The binder covers a helical face of a tetratricopeptide repeat protein from Planktothrix. The surface is charged at one end and largely hydrophobic at the other, with glycines leaving shallow spaces in between.

Target sequence: MTPEQKKAEAARLFNQGIEEFYRSQYPQALQSWQQALTIYREIGDRQGEGNVLGNLGIAYYSLGFTTAINI

Starting binder, a 92-residue minibinder: DEEPREVEMNGRTLTRISSKAETDEDGKLSKLEAEVRVTNKDGKVRDYKVVFTLDENGKAKMDVSSSSGEYDESEVLFVKAFIYVEAAELAQ

Folding the sequences together gives this model.
């Protein structure tokens, strides 16, 4: 995949995580955002990484830190 | 982790200037201290010190203070998110 194709996949996963979080599907949202984070880091997309970190941080706070890292 | 980390959040550049992790007697993460630099769109810079702790029951606490003397409540939310994820990666 080209960097542009990877960026598009990361954006899809980011938005999927938002939808899953809105529906209270928290394990799925965390998985989607973790996958997006991996891609954004791989391609060096600092803005995409920052957007995902914001939502992951909210999830860790909302669910409880230890609960979130274990689901 | 081994490389300087810099991210863009809400039009701000967040740079982890330094971090120091501590572990308990079982080797589990107990504390993460970090300094985060926030560079705003206008070029203004604020530095924050973050102290993240986990107690013996796994309950997290995060304290953020200004090391540069200025404090912006809204950007601190992004600083917290940045460090929560670093702590999660170290604890996993």
């Amino acid at each position: 995949m080209t960097p542009e194709q990877k960026k598009a996949e990361a954006a899809r996963l980011f938005n999927q995580g938002i939808e899953e979080f809105y529906r209270s599907q928290y394990p799925q949202a965390l998985q989607s955002w973790q996958q997006a984070l991996t891609i954004y880091r791989e391609i060096g997309d600092r803005q995409g990484e920052g957007n995902v970190l914001g939502n992951l941080g909210i999830a860790y706070y909302s669910l409880g830190f230890t609960t979130a890292i274990n689901i | 982790d081994e490389e300087p980390r810099e991210v863009e959040m809400n039009g701000r550049t967040l740079t982890r200037i330094s971090s120091k992790a501590e572990t308990d007697e079982d080797g589990k993460l107990s504390k993460l201290e970090a300094e985060v630099r926030v560079t705003n769109k206008d070029g203004k810079v604020r530095d924050y010190k973050v102290v993240f702790t986990l107690d013996e029951n796994g309950k997290a606490k995060m304290d953020v203070s200004s090391s540069s003397g200025e404090y912006d409540e809204s950007e601190v939310l992004f600083v917290k998110a940045f460090i929560y994820v670093e702590a999660a990666e170290l604890a996993q």

The binder's first strand runs past target R46, Q47 and E49. Its helix lies across target L53, G54 and Y60, and both helix and sheet gather around target F65. Every structure here, and every gain, loss or tie, is a computational estimate rather than a measurement. Each mutant is built from the current lead, the best design so far, and compared with it.

## Mutant 1: A91→K

True or false: A91→K and the starting design are predicted to bind about equally?

Result: False; predicted binding is worse. Near the end of the binder's helix, A91 rests against target F65. Lysine touches target I69 instead, suggesting that a long, charged side chain is a poor fit beside that aromatic ring.

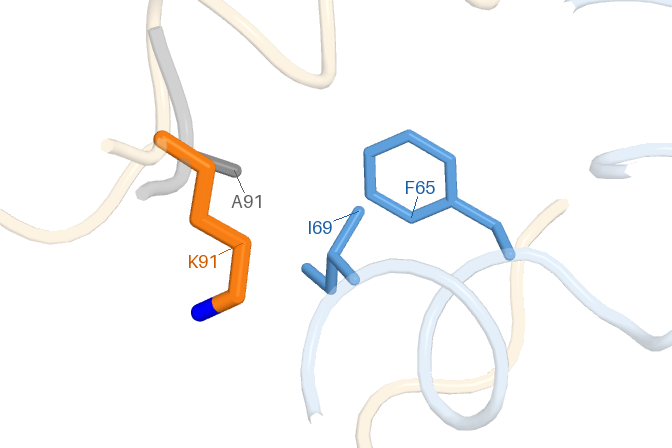
A91→K near target F65 and I69, with the old side chain gray, the new one orange and target residues blue. Here and below, any dashes link polar atoms that lie close in one sampled model; a bond that most other predictions lack is treated as absent in the text.

## Mutant 2: L54→Q + E89→H

Is predicted binding preserved with L54→Q + E89→H?

Result: No, it falls sharply, and no reliable bound arrangement emerges. In the lead, L54 on the binder's fourth strand meets target F65, while E89 on the helix forms a salt bridge with target R41. Added polarity at the first site or lost charge at the second could be responsible.

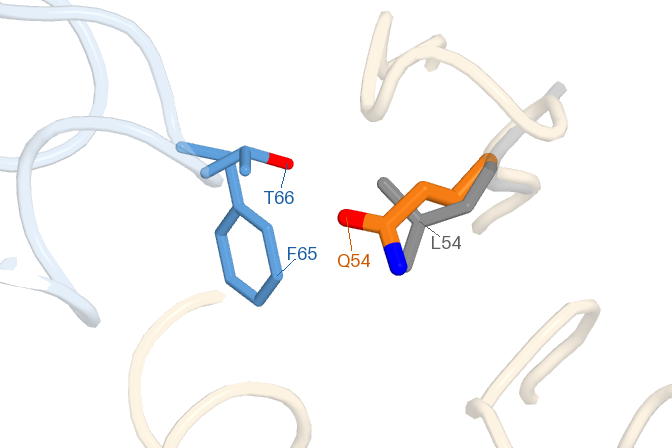
L54→Q, overlaid on the earlier design's pose, with target F65 and T66.

## Mutant 3: F52→L + A87→D

Is F52→L + A87→D a better, worse or equivalent predicted binder?

Result: Much worse, with no trustworthy placement on the target. Binder F52, on the fourth strand, and A87, on the helix, both normally touch target F65. Burying aspartate there is probably costly, though losing the phenylalanine ring may matter too.

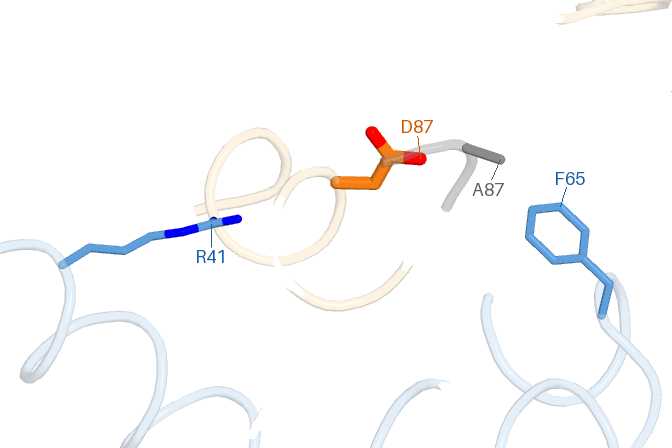
A87→D, overlaid on the earlier design's pose, with target R41 and F65.

## Mutant 4: A81→N

How does A81→N rank against the current lead in predicted binding?

Result: Far above it, making this the new lead. On the binder's helix, A81 touches only target G54. Asparagine keeps that contact, reaches target G57 and hydrogen-bonds to the backbone of G54. Glycines leave the backbone accessible, which plausibly suits a compact amide.

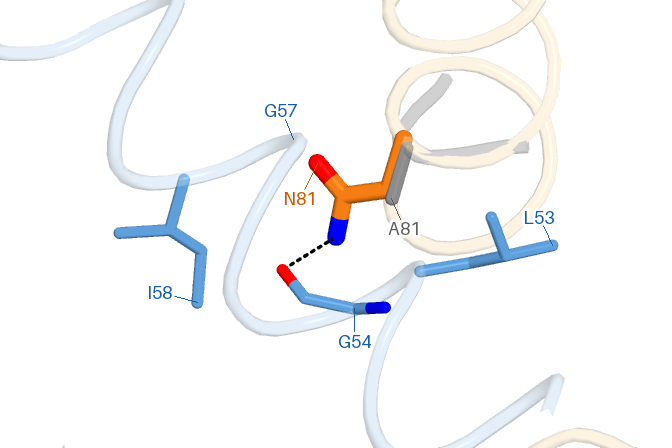
A81→N beside target L53, G54, G57 and I58.

## Mutant 5: A87→R + E89→D

True or false: A87→R + E89→D and the current lead are expected to bind about equally?

Result: False; predicted binding is far worse, and the complex cannot be modelled with confidence. Arginine puts bulk and charge where alanine meets target F65. Aspartate keeps the negative charge but may be too short to reach target R41.

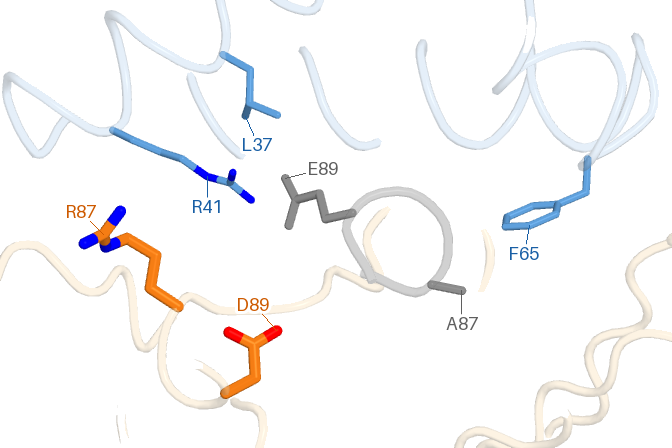
A87→R + E89→D, overlaid on the earlier design's pose, with target L37, R41 and F65.

## Mutant 6: A87→K + E89→D

Does predicted binding survive A87→K + E89→D?

Result: No, it drops steeply, again without a dependable pose. Lysine may crowd target F65 as arginine would. Both mutants also shorten the acid facing target R41, however, so position 87 cannot take the blame alone.

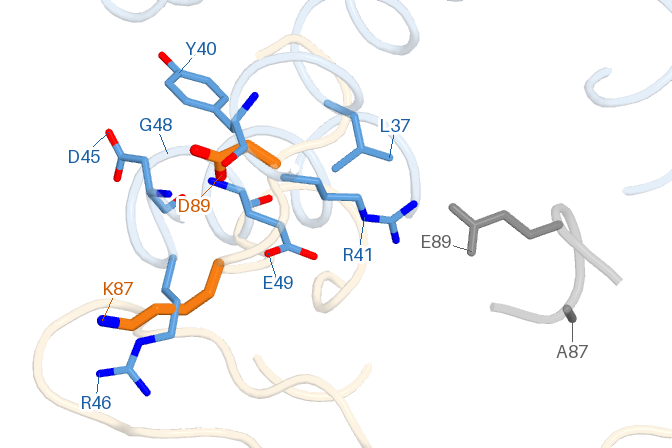
A87→K + E89→D, overlaid on the earlier design's pose, with target residues including L37, R41, R46 and E49.

## Mutant 7: E8→H + V85→A

Better, worse or equivalent: what is predicted for E8→H + V85→A?

Result: A worse binder. On the helix, V85 spans target L53, L56 and Y60, whereas alanine reaches only L53. On the first strand, histidine keeps the backbone hydrogen bond to target R46 but loses the salt bridge E8 makes with it in this lead. Binder E6 also trades its R46 salt bridge for a backbone hydrogen bond. Thinner packing and weaker charge pairing are both plausible causes.

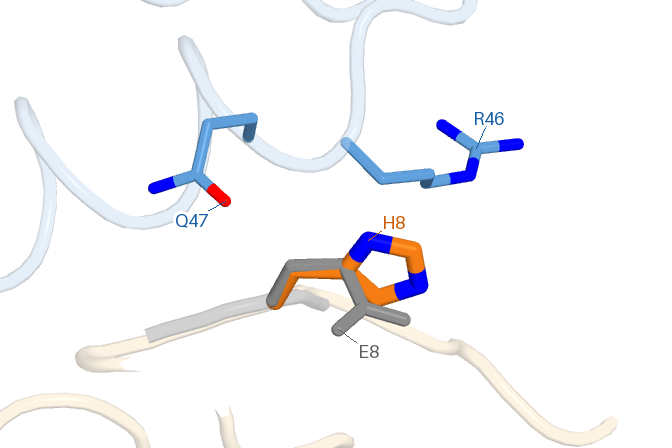
E8→H beside target R46 and Q47.

## Mutant 8: R5→K + A87→V

Where does R5→K + A87→V rank in predicted binding?

Result: Far below the current lead. On the first strand, lysine stays near the like-charged target R41 but loses arginine's salt bridge to target E49. Valine still touches target F65, yet binder Q92 leaves target I69 and the E8 salt bridge disappears. The branched side chain may be nudging the helix out of place.

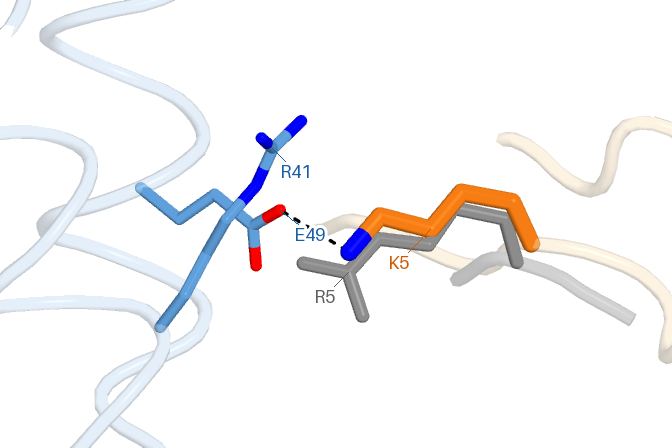
R5→K near target R41 and E49.

## Mutant 9: R5→K + E8→Y

True or false: R5→K + E8→Y should bind about as well as the current lead?

Result: False; it is predicted to bind worse. This time lysine keeps the salt bridge to target E49. Tyrosine still lies against target R46 and Q47 but loses both the salt bridge and the backbone hydrogen bond to R46. That points toward position 8, without isolating it.

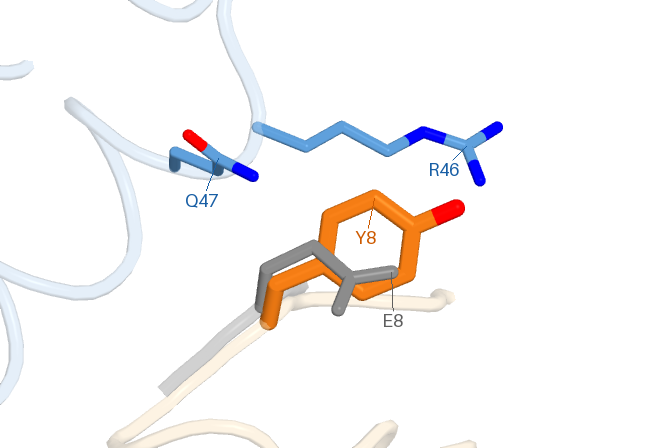
E8→Y beside target R46 and Q47.

## Mutant 10: M9→Q + N81→L

Is modelled binding preserved with M9→Q + N81→L?

Result: No, it is greatly reduced, and the binder's position becomes uncertain. In the lead, M9 on the first strand covers target G50 and L53, a nonpolar spot that may not suit glutamine. Leucine, meanwhile, cannot make asparagine's side-chain hydrogen bond to target G54.

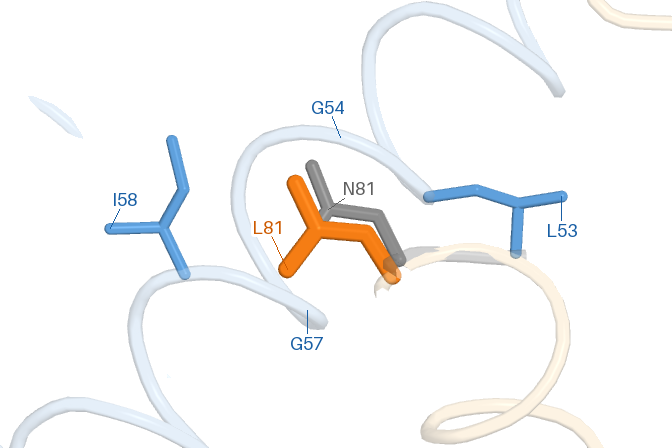
N81→L, overlaid on the earlier design's pose, with target L53, G54, G57 and I58.

## Mutant 11: K80→Q

Does K80→Q give a better, worse or equivalent predicted binder?

Result: About equivalent, so the lead stays. Neither side chain at this helix position makes lasting contact with the target. The salt bridge from binder E8 to target R46 disappears, hinting that it is dispensable.

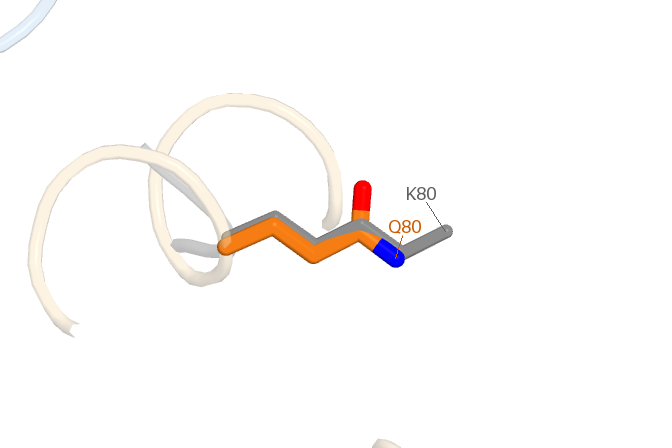
K80→Q, with no target residue near enough to draw.

## Mutant 12: N81→M + E89→A

How does N81→M + E89→A compare with the current lead in predicted binding?

Result: It ranks far below. Methionine covers target G54 and G57 and extends to I58, but gives up the hydrogen bond. Alanine loses the salt bridge to target R41, and binder E8 slips off target Q47. The extra nonpolar contact apparently cannot offset these losses.

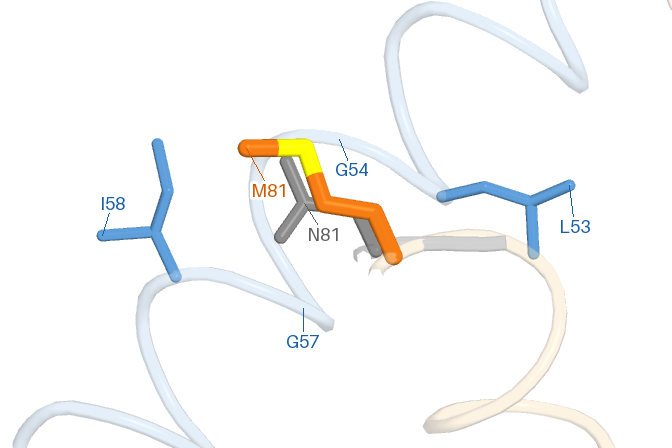
N81→M beside target L53, G54, G57 and I58.

## Mutant 13: V7→I + F52→V

True or false: V7→I + F52→V is predicted to match the current lead?

Result: False; modelled binding is much worse. Isoleucine keeps the first strand's contacts with target E49 and L53, but valine at 52 no longer reaches target F65. Although binder R5 now touches target R41, M9 leaves target L53, and E8 loses its salt bridge and its contact with target Q47. The missing ring is a likely contributor, though either edit could shift the strand.

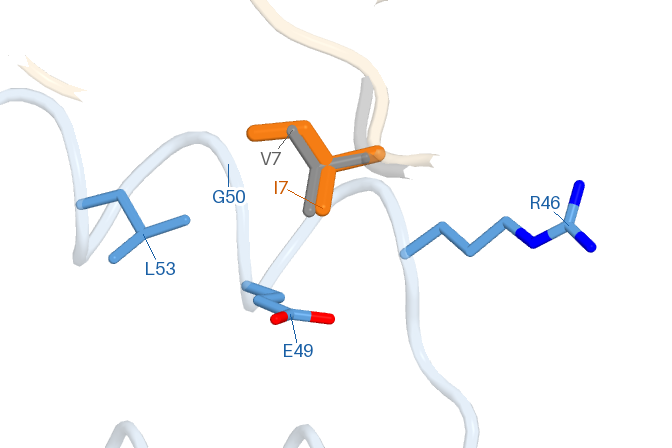
V7→I among target R46, E49, G50 and L53.

## Mutant 14: F82→V

Is predicted binding preserved with F82→V?

Result: No, it is reduced. Valine on the helix still touches target L53, as phenylalanine does, but binder M9 no longer reaches that leucine. The cost may be indirect, with a short, branched side chain giving its neighbors less support.

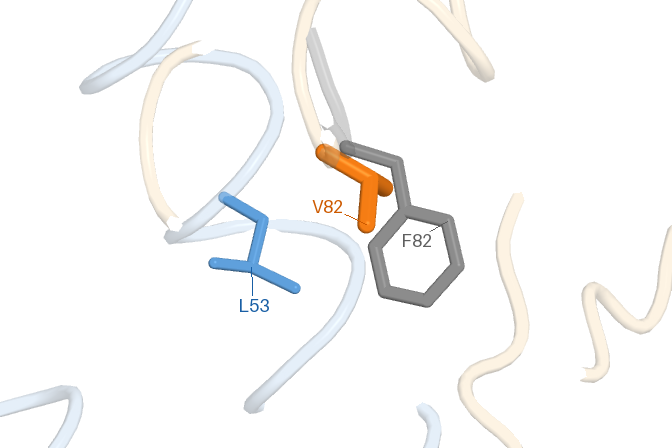
F82→V beside target L53.

## Mutant 15: A88→I

Better, worse or equivalent: how is A88→I expected to bind?

Result: Worse. Isoleucine keeps this helix position's contacts with target Y60 and F65 and adds I69. Binder Y84 gains a hydrogen bond to the F65 backbone, while the E8 salt bridge goes. These contacts do not readily explain the drop, though extra bulk may strain a snug fit.

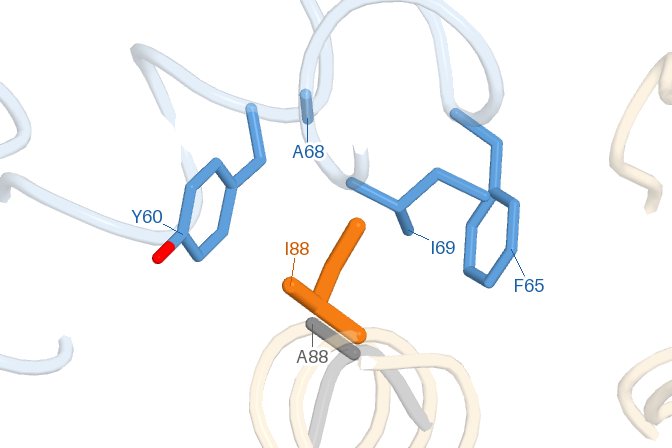
A88→I among target Y60, F65, A68 and I69.

## Mutant 16: D1→S + E8→I

Where does D1→S + E8→I rank in predicted binding?

Result: Above the current lead, and both edits carry forward. Position 1, at the binder's tip, has no stable target contact either way. Isoleucine gives up the salt bridge but keeps the backbone hydrogen bond to target R46 and the packing against R46 and Q47. Its preference for strands may steady this edge, although a contribution from serine cannot be excluded.

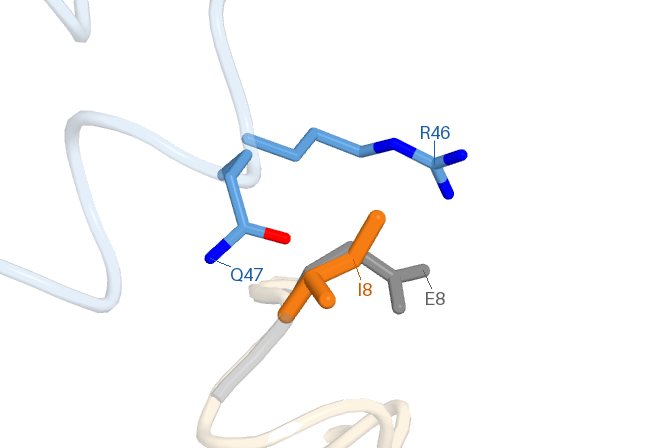
E8→I beside target R46 and Q47.

## Mutant 17: V50→A

True or false: V50→A and the current lead are predicted to bind about equally?

Result: True, and the lead is unchanged. This fourth-strand position makes no persistent target contact as valine or alanine, which fits the neutral outcome.

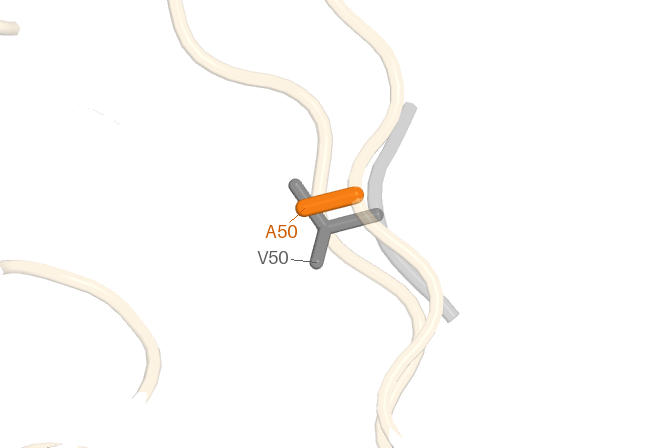
V50→A, with no target residue within drawing range.

## Mutant 18: R5→Y + F82→L

Does predicted binding hold up with R5→Y + F82→L?

Result: Yes, it improves, and both edits are kept. Tyrosine makes no lasting target contact but removes a positive charge near target R41, which may relieve repulsion. Leucine only grazes target L53, yet binder M9 stays on it, unlike with valine at 82. Neither edit can be credited alone.

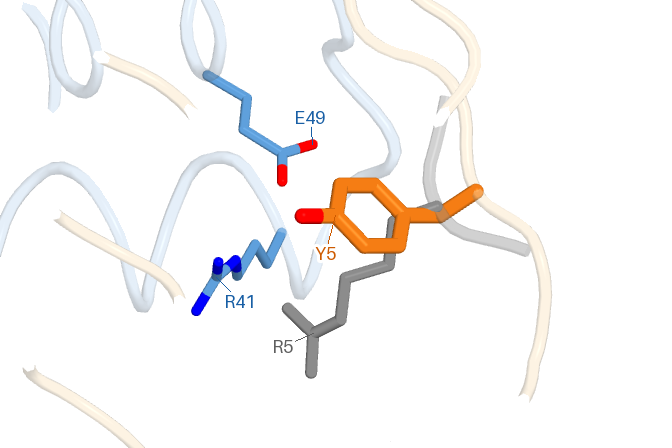
R5→Y near target R41 and E49.

## What the target wants

The best design overall is mutant 18, carrying D1→S + R5→Y + E8→I + A81→N + F82→L. Its interface is modelled with confidence, and it is predicted to bind far better than the start.

Final sequence: SEEPYEVIMNGRTLTRISSKAETDEDGKLSKLEAEVRVTNKDGKVRDYKVVFTLDENGKAKMDVSSSSGEYDESEVLFVKNLIYVEAAELAQ

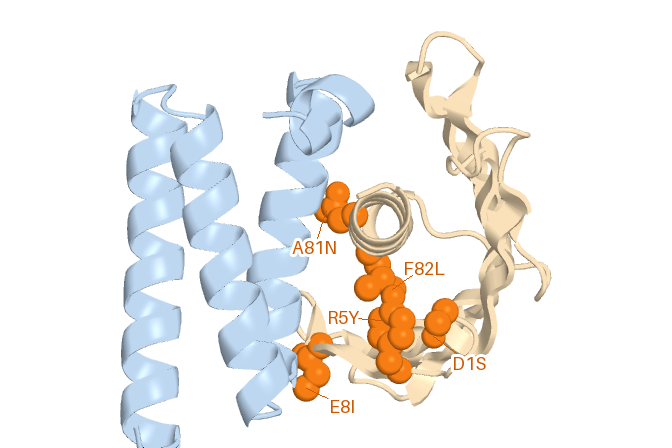
The final complex, with the target pale blue, the binder pale orange and side chains that differ from the start as orange spheres.

The predictions favor a close-fitting nonpolar pocket around target F65, with large side chains at binder F52 and L54 and small ones at A60, A87, A88 and A91. Avoid adding bulk or charge at 87, 88 or 91, bearing in mind that 87 only ever changed alongside another position. Binder M9, Y84 and V85 supply hydrophobic cover along target L53, L56 and Y60, while leucine or phenylalanine looks preferable to valine at 82.

Over target G54 and G57, asparagine at binder 81 gives the only predicted gain traceable to a single edit. Its hydrogen bond is absent from the final model, so its compact fit may matter as well.

At the charged end, the predictions favor glutamate at binder 89 facing target R41 and, more tentatively, an uncharged residue at 5. Binder E6 pairs with target R46, while position 8 can be a hydrophobic strand former that keeps its backbone hydrogen bond to R46. Across this surface, preserving the close fit appears to matter more than adding contacts.